Target, a methyltransferase domain-containing protein from Salibacterium: MEDNIFDEMAERFDTPEQIELSEIIGEEIKKKLPDAGSKDVLEYGASTGLVGLQLTGKVRSVQLVDSSEPMLHMAREKISRRSLSNVRVQHADFTKETPELEADVIVMSLVLHHIHDAADLLRQLFRVLRQGGRLLIVDFDKDETMDQHDHIHKTLSHDELTALLTEAGFSSTNIRTFHHGKGLFNEQDASLFLADSVKE

Starting nanobody, numbered sequentially along the chain: QVQLQESGGGLVQPGGSLRLSCAASGSDQTLDLMGWYRQDPGKGRELVALITSSGKSQYAGSVKGRFTISRDNAKNTVYLEMSSLKPEDTAVYYCNAVMIVNFFSIEAFWGQGTQVTVSS

Computed backbone of the complex, before any changes:
């Protein structure tokens, strides 16, 4: 008789608060994907797939990428239980090695503030993106009090991120704060932006 | 930061047994998920077994009935009891731990690996 860890891990990792937030993020991302039925989307840092799996009904394919095999194990269980046919999972850490992948759209949600060398990661994402493709980033607006937290490397201002994206080769960057949440980060209020950039 | 130290690997004959241990240090927090993966040269890491802090476990089909995972939360230590070992169990075995840091932050840690060789 085998234990099934999926339900316990789902309770720990996919809290009601995270599910609600992922729906807010997913809806904002979907606004950027009108008529995307022919697009291949890659989510970098997908974790258990709370955001990326919302896109499966709007796009041709979804590639979930994460550096944590246990999180991808949970994502695979969700894919299997829902019988999703246009979703694939890839273990990778683009700060170490970027596999041969390509996508029309890359989504990265609540990842960038963890990244020590954001410039290098953005260059790797640029290489993976097809010509004419778009990078959609959701992350915390700059807040230096959050930067003091052990698990935040750095929150970025819109100007700082635009500069990094331009240096990596992206163009036509638009960044907009779309959500202000009470107690959103470690009981602290926080805001989220969406950045939309193009690989010409 | 959390550091994982494996022990207990070695050379064993087919049908033999080994016990792997992995101790986590550098955190007062109970680790939410611990487990074992294994890797042949030139291949990706393969799940062997997982165990939650409440003691629920899951196994790869290839090891069910032969391997048992357990943990001691007070010591932040995970064990893998391997029996009826086969040559195809030969691999580097890696300890893994996952910690939920806060609402948005989940960290995973890996050990350096311990070699298990099953050969007559």
């Amino acid at each position: 008789m085998e234990d099934n860890i999926f339900d316990e891990m789902a309770e720990r990792f996919d809290t009601p608060e995270q599910i609600e937030l992922s729906e807010i993020i997913g809806e904002e991302i979907k606004k950027k994907l009108p008529d995307a039925g022919s697009k291949d989307v890659l989510e970098y840092g997908a974790s258990t797939g709370l955001v990326g799996l919302q896109l499966t009904g709007k796009v041709r394919s979804v590639q979930l990428v994460d550096s944590s095999e246990p999180m991808l194990h949970m994502a695979r269980e969700k894919i299997s239980r829902r019988s999703l046919s246009n979703v694939r999972v890839q273990h990778a850490d683009f700060t170490k090695e970027t596999p041969e992948l390509e996508a029309d759209v890359i989504v990265m949600s609540l990842v960038l503030h963890h990244i020590h060398d954001a410039a290098d990661l953005l260059r790797q994402l640029f290489r993976v993106l097809r010509q004419g493709g778009r990078l959609l980033i959701v992350d915390f607006d700059k807040d230096e009090t959050m930067d003091q937290h052990d698990h935040i490397h750095k929150t970025l201002s819109h100007d700082e991120l635009t500069a990094l994206l331009t240096e990596a080769g992206f163009s036509s960057t638009n960044i907009r704060t779309f959500h202000h949440g009470k107690g959103l980060f470690n009981e602290q209020d926080a805001s989220l932006f969406l950045a939309d950039s193009v690989k010409e | 930061q959390v550091q994982l130290q494996e022990s207990g690997g070695g050379l064993v004959q087919p049908g033999g047994s080994l016990r792997l241990s992995c101790a986590a240090s550098g955190s007062d927090q109970t680790l939410d998920l611990m487990g074992w993966y294994r890797q042949d040269p030139g291949k990706g890491r393969e799940l062997v077994a997982l165990i939650t802090s409440s003691g629920k476990s899951q196994y790869a089909g290839s090891v069910k009935g032969r391997f048992t995972i357990s943990r001691d939360n007070a010591k932040n230590t995970v064990y893998l009891e391997m029996s009826s070992l086969k040559p195809e169990d030969t691999a580097v075995y890696y300890c893994n731990a996952v910690m939920i840091v806060n609402f948005f932050s989940i960290e995973a840690f890996w050990g350096q690996g311990t070699q298990v060789t099953v050969s007559s």

The site is largely helical. Target I5, M9 and F13 form a nonpolar strip bordered by the charges of E8 and R12, and the nanobody's CDR1 and CDR2 lie along it. CDR3 covers target F13, P70 and M71 and extends toward L21, H151 and F185, while the framework rests on target E69 and P70. All structures and mutation effects here come from computation, not from experiment.

The first mutant, V98S in CDR3, is predicted to bind worse than the starting design, which remains the parent sequence. V98 lies against target F13 and P70, a nonpolar surface suited to its methyl groups. The serine mutant yields no reliable pose, so its contacts are unknown, and the loss of hydrophobic packing is only a plausible explanation.

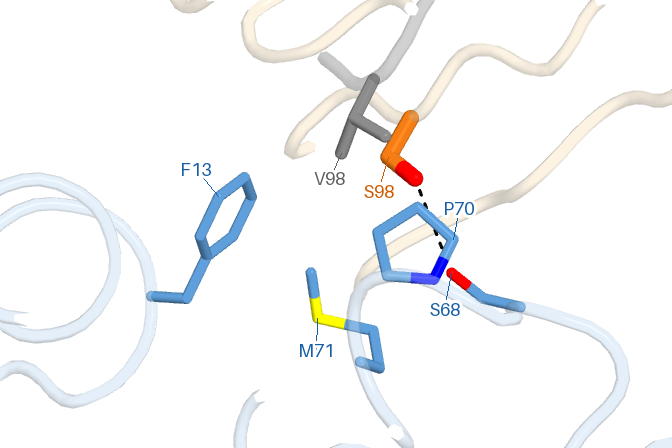
V98S beside target F13, S68, P70 and M71, with the old side chain in gray, the new one in orange and target residues in blue. Throughout, dashed lines are the polar contacts of just the one model drawn; the text counts only contacts that most of the models share.

With Q58L in CDR2 and A108D in CDR3 together, predicted binding is stronger, and both enter the parent sequence. Q58 touches target I5 and hydrogen bonds to H73; leucine gives up that bond and packs against target E2, I5 and H73. A108 only grazes target S68, whereas aspartate sits against it and forms a hydrogen bond. Either change could help, and this mutant cannot separate them.

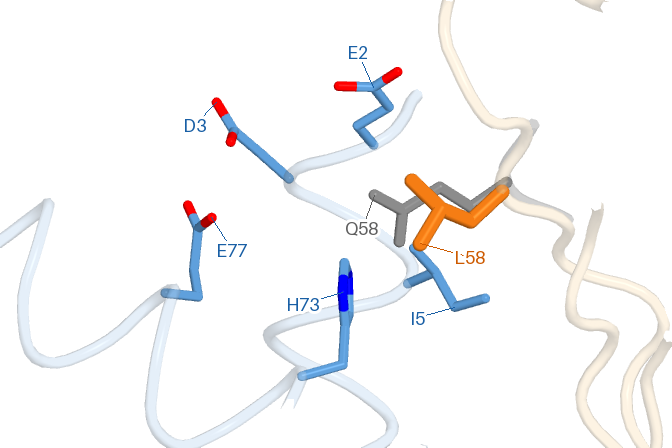
Q58L among target E2, D3, I5, H73 and E77.

T52L in CDR2 is favored by the calculation and is carried forward. Threonine contacts target I5 and hydrogen bonds to E8. Leucine cannot make that bond, but it spans target I5, E8, M9 and R12, while nanobody L33 loses its contact with M9. Covering more of the helix, including the carbon stems of its charged residues, appears to be worth more than the threonine's hydrogen bond.

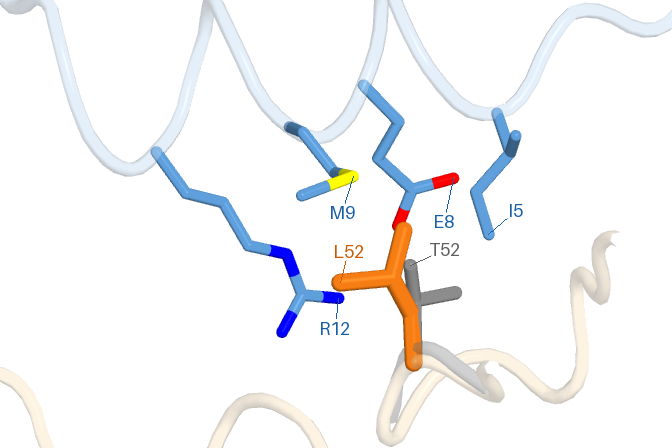
T52L against target I5, E8, M9 and R12.

V101N in CDR3 comes out behind in the prediction and is dropped. Both side chains rest on target H151, and the amide finds no hydrogen bond there. Neighboring N102 gains one to target N186, but nanobody L52, L58 and W110 lose contact with target R12, H73 and E69, respectively. A polar group may suit the histidine ring less well than valine does, although that does not account for the distant losses.

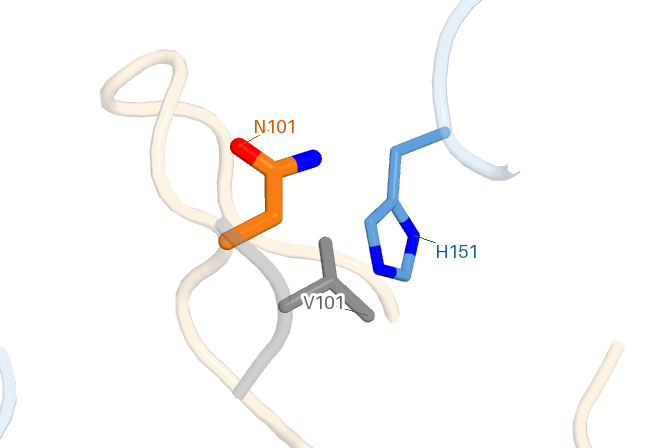
V101N next to target H151.

The next mutant, N102E in CDR3, is predicted to bind more tightly and becomes the parent sequence. N102 scarcely reaches target N186. Glutamate is longer and hydrogen bonds to target H149, so the gain may come from giving a loosely engaged loop position a polar partner.

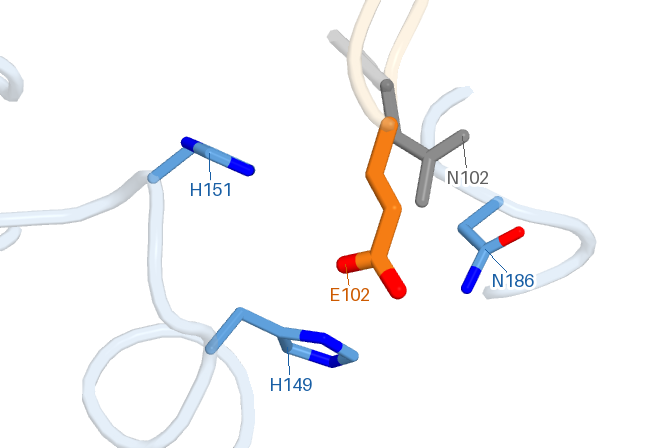
N102E near target H149, H151 and N186.

For V101F, predicted binding is weaker, and valine stays. Phenylalanine contacts target H151 just as valine does, with no new partner for the extra bulk. Nanobody E102 and D108 lose their hydrogen bonds to target H149 and S68, and E107 comes away from H151. Since both asparagine and phenylalanine fall short, position 101 seems to suit a compact nonpolar residue, perhaps because it keeps the surrounding loop in place.

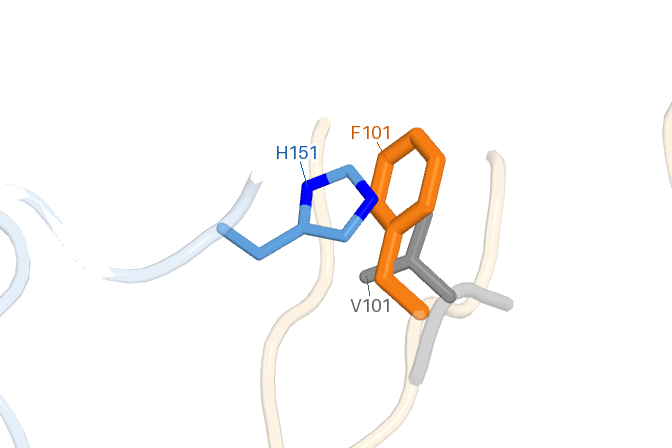
V101F next to target H151.

The double mutant carrying L52V in CDR2 and F103W in CDR3 is disfavored by the calculation, and neither mutation is kept. Valine retains target I5 and E8 but does not reach M9 or R12. F103, which in the parent sequence lies against target H149, F185 and N186, gives way to a tryptophan that packs on L184 and hydrogen bonds to its backbone. Nanobody L50, N96 and W110 also lose contacts. The shorter reach at 52 resembles that of the original threonine, but the cost cannot be assigned to either mutation alone.

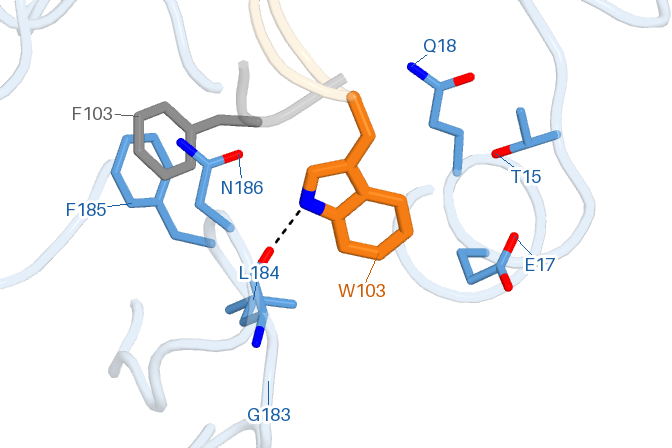
F103W among target T15, E17, Q18, G183, L184, F185 and N186.

L52R is predicted to bind far worse, so leucine remains. Arginine forms a salt bridge with target E8 but abandons the packing across I5, M9 and R12. Nearby, nanobody S53 and S54 lose their hydrogen bonds to target R12 and E8. The new charge pair probably cannot repay the loss of both nonpolar cover and existing polar contacts. Of the residues tried here, leucine alone stretches across this whole patch.

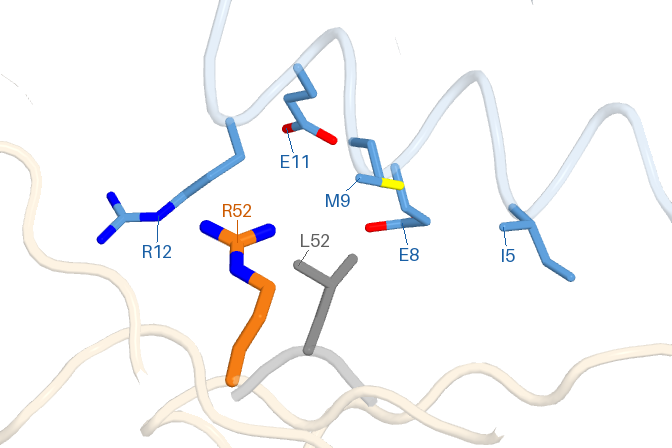
L52R beside target I5, E8, M9, E11 and R12.

Combining L58I in CDR2 with S105A in CDR3 gives weaker predicted binding, and the parent sequence is unchanged. Isoleucine keeps target I5 and touches E2 in place of H73. At 105, serine and alanine both only brush target H114. Nanobody E102 gains a hydrogen bond to target N186, but Y37 and N96 leave target P70, and L50 leaves M9. Altered branching at 58 or the missing hydroxyl at 105 could be responsible.

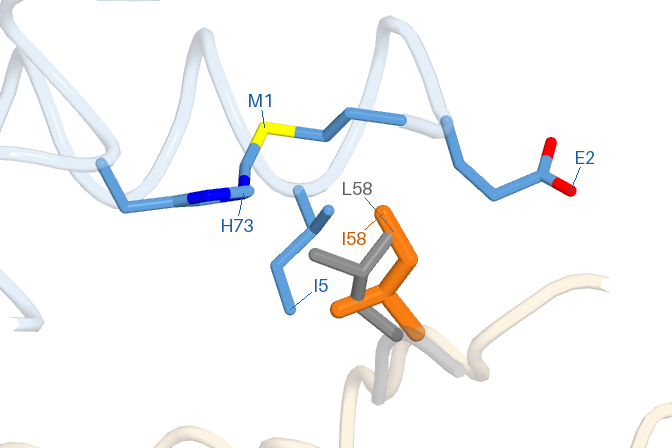
L58I near target M1, E2, I5 and H73.

D108E leaves predicted binding about the same and is not adopted. Glutamate still sits against target S68 but lacks the aspartate's hydrogen bond, and nanobody L50, N96 and W110 lose contacts. That so little changes suggests the bond to S68 is not essential, and that this position accepts either acid.

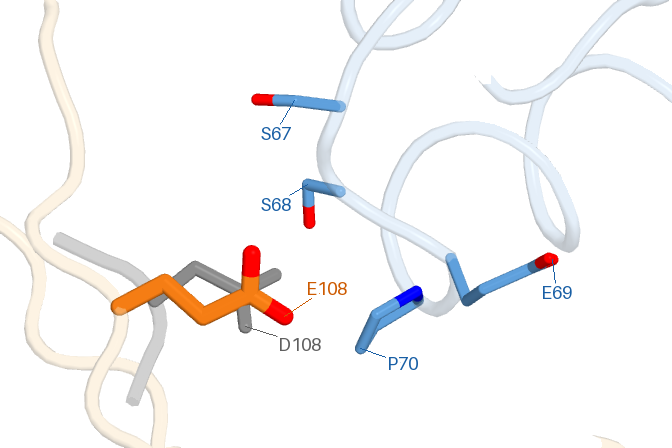
D108E alongside target S67, S68, E69 and P70.

L33R in CDR1 comes out far behind in the prediction and is discarded. In the parent sequence, L33 packs against target F13 and P70. Arginine keeps only P70 and finds no salt bridge, while nanobody L58, N96 and E107 lose contacts. A long, charged side chain is likely a poor match for this nonpolar center, where it would shed water without gaining a partner.

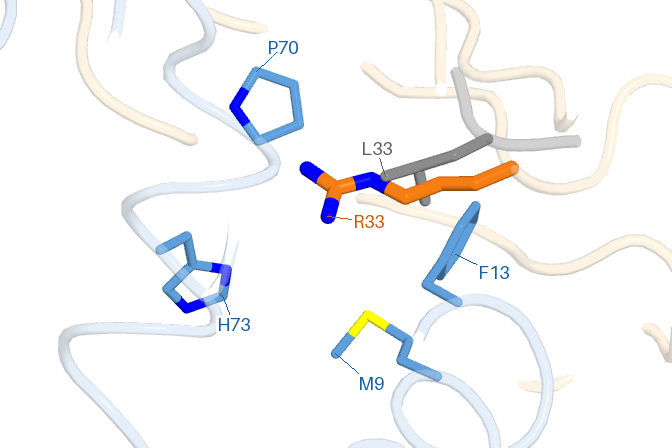
L33R among target M9, F13, P70 and H73.

The L50D mutant, in CDR2, is predicted to bind more weakly and is also set aside. Leucine contacts target M9, whereas aspartate hardly touches even I5. Nanobody E102 picks up a hydrogen bond to target N186, and L58 loses target H73. The likely problem is a short, unpaired carboxylate facing the nonpolar strip.

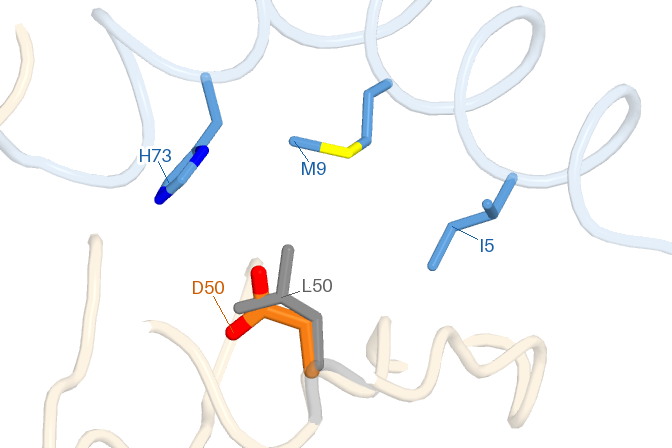
L50D near target I5, M9 and H73.

With D32E in CDR1, predicted binding is essentially unchanged, and the parent sequence keeps aspartate. Both acids form a salt bridge with target R12. The longer glutamate also touches target F13, to no evident benefit, so side-chain length seems to matter little while the charge pair holds.

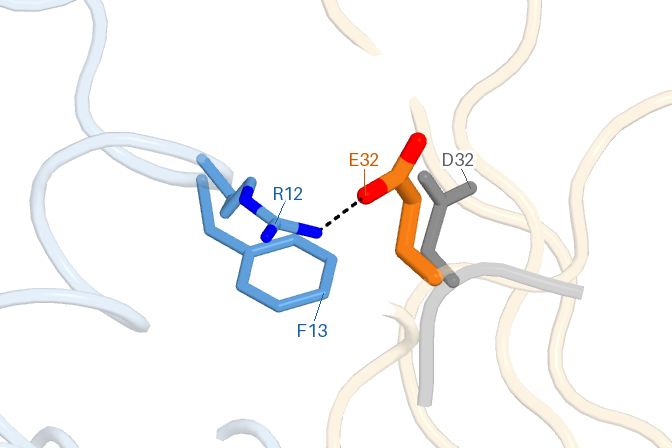
D32E beside target R12 and F13.

L33V is predicted to bind better and is taken into the parent sequence. Valine keeps leucine's contacts with target F13 and P70, and the differences appear around it. Nanobody Y37 trades packing on target P70 for a hydrogen bond to H73, L58 shifts from target H73 to F6, and L50 leaves M9. The smaller side chain may let the surfaces settle differently while staying nonpolar, which arginine does not. Its own contacts do not explain the gain.

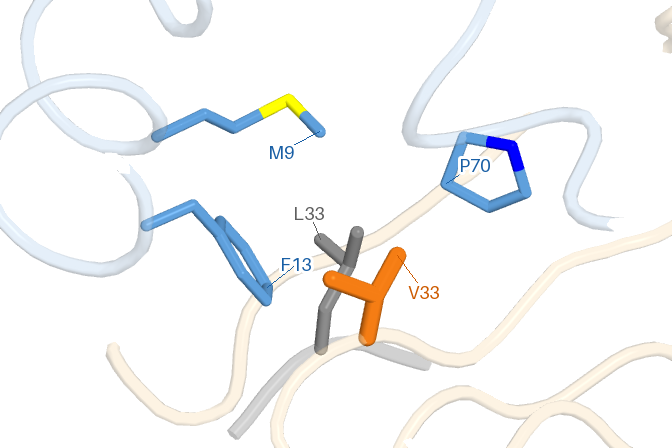
L33V among target M9, F13 and P70.

For I100F in CDR3, predicted binding is much weaker, and isoleucine is retained. I100 packs against target R12 and F13, but phenylalanine only skims them, and nanobody V98 and I106 lose F13 as well. New contacts from nanobody F103 to target M146 and I152, and from E102 to H149, do not compensate. The rigid ring appears to fit poorly and to disturb the whole aliphatic cluster around F13.

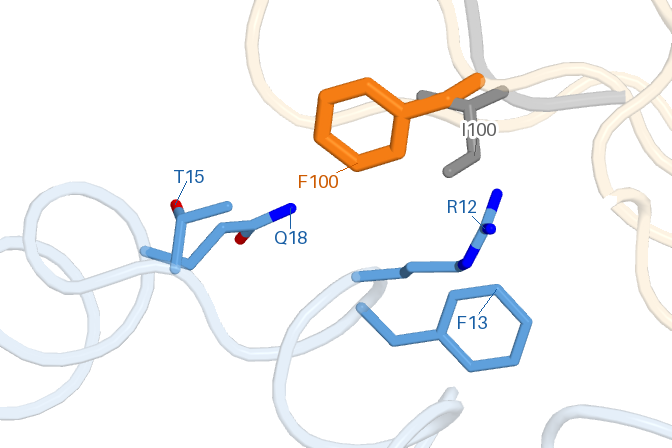
I100F near target R12, F13, T15 and Q18.

The best design carries L33V, T52L, Q58L, N102E and A108D. It has a confidently modelled interface and is predicted to bind far more tightly than the starting nanobody.

Final sequence: QVQLQESGGGLVQPGGSLRLSCAASGSDQTLDVMGWYRQDPGKGRELVALILSSGKSLYAGSVKGRFTISRDNAKNTVYLEMSSLKPEDTAVYYCNAVMIVEFFSIEDFWGQGTQVTVSS

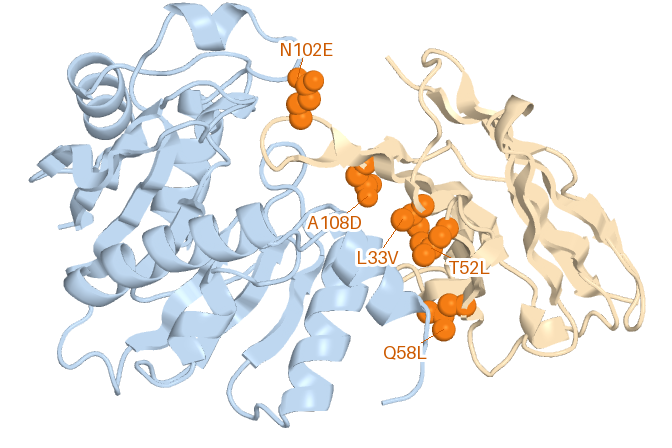
The final complex, with the target in pale blue, the nanobody in pale orange and the side chains that differ from the start as orange spheres.

For this target, the predictions favor closely fitted aliphatic side chains at the center. Nanobody V33, V98, I100 and I106 surround target F13 and its neighbors P70 and M71. Leucine at 52 covers target I5, E8 and M9, and leucine at 58, introduced only as part of a pair, covers I5 and F6. A compact valine at 101 suits target H151. Nanobody F103 and F104 extend the interface to target F185 and L21, though neither is tested alone.

Polar residues are favored at the margins: either acid at 32 for target R12, either acid at 108 beside target S68, and glutamate at 102, although its bond to target H149 is absent from the final model. Nanobody S53, S54, S105 and Y37 supply modelled hydrogen bonds to target R12, E8, H114 and H73, respectively. The calculations argue against charge at 33, 50 or 52, even when it makes a salt bridge, against phenylalanine at 100 or 101, and against polar replacements for valine at 101 and, less certainly, at 98.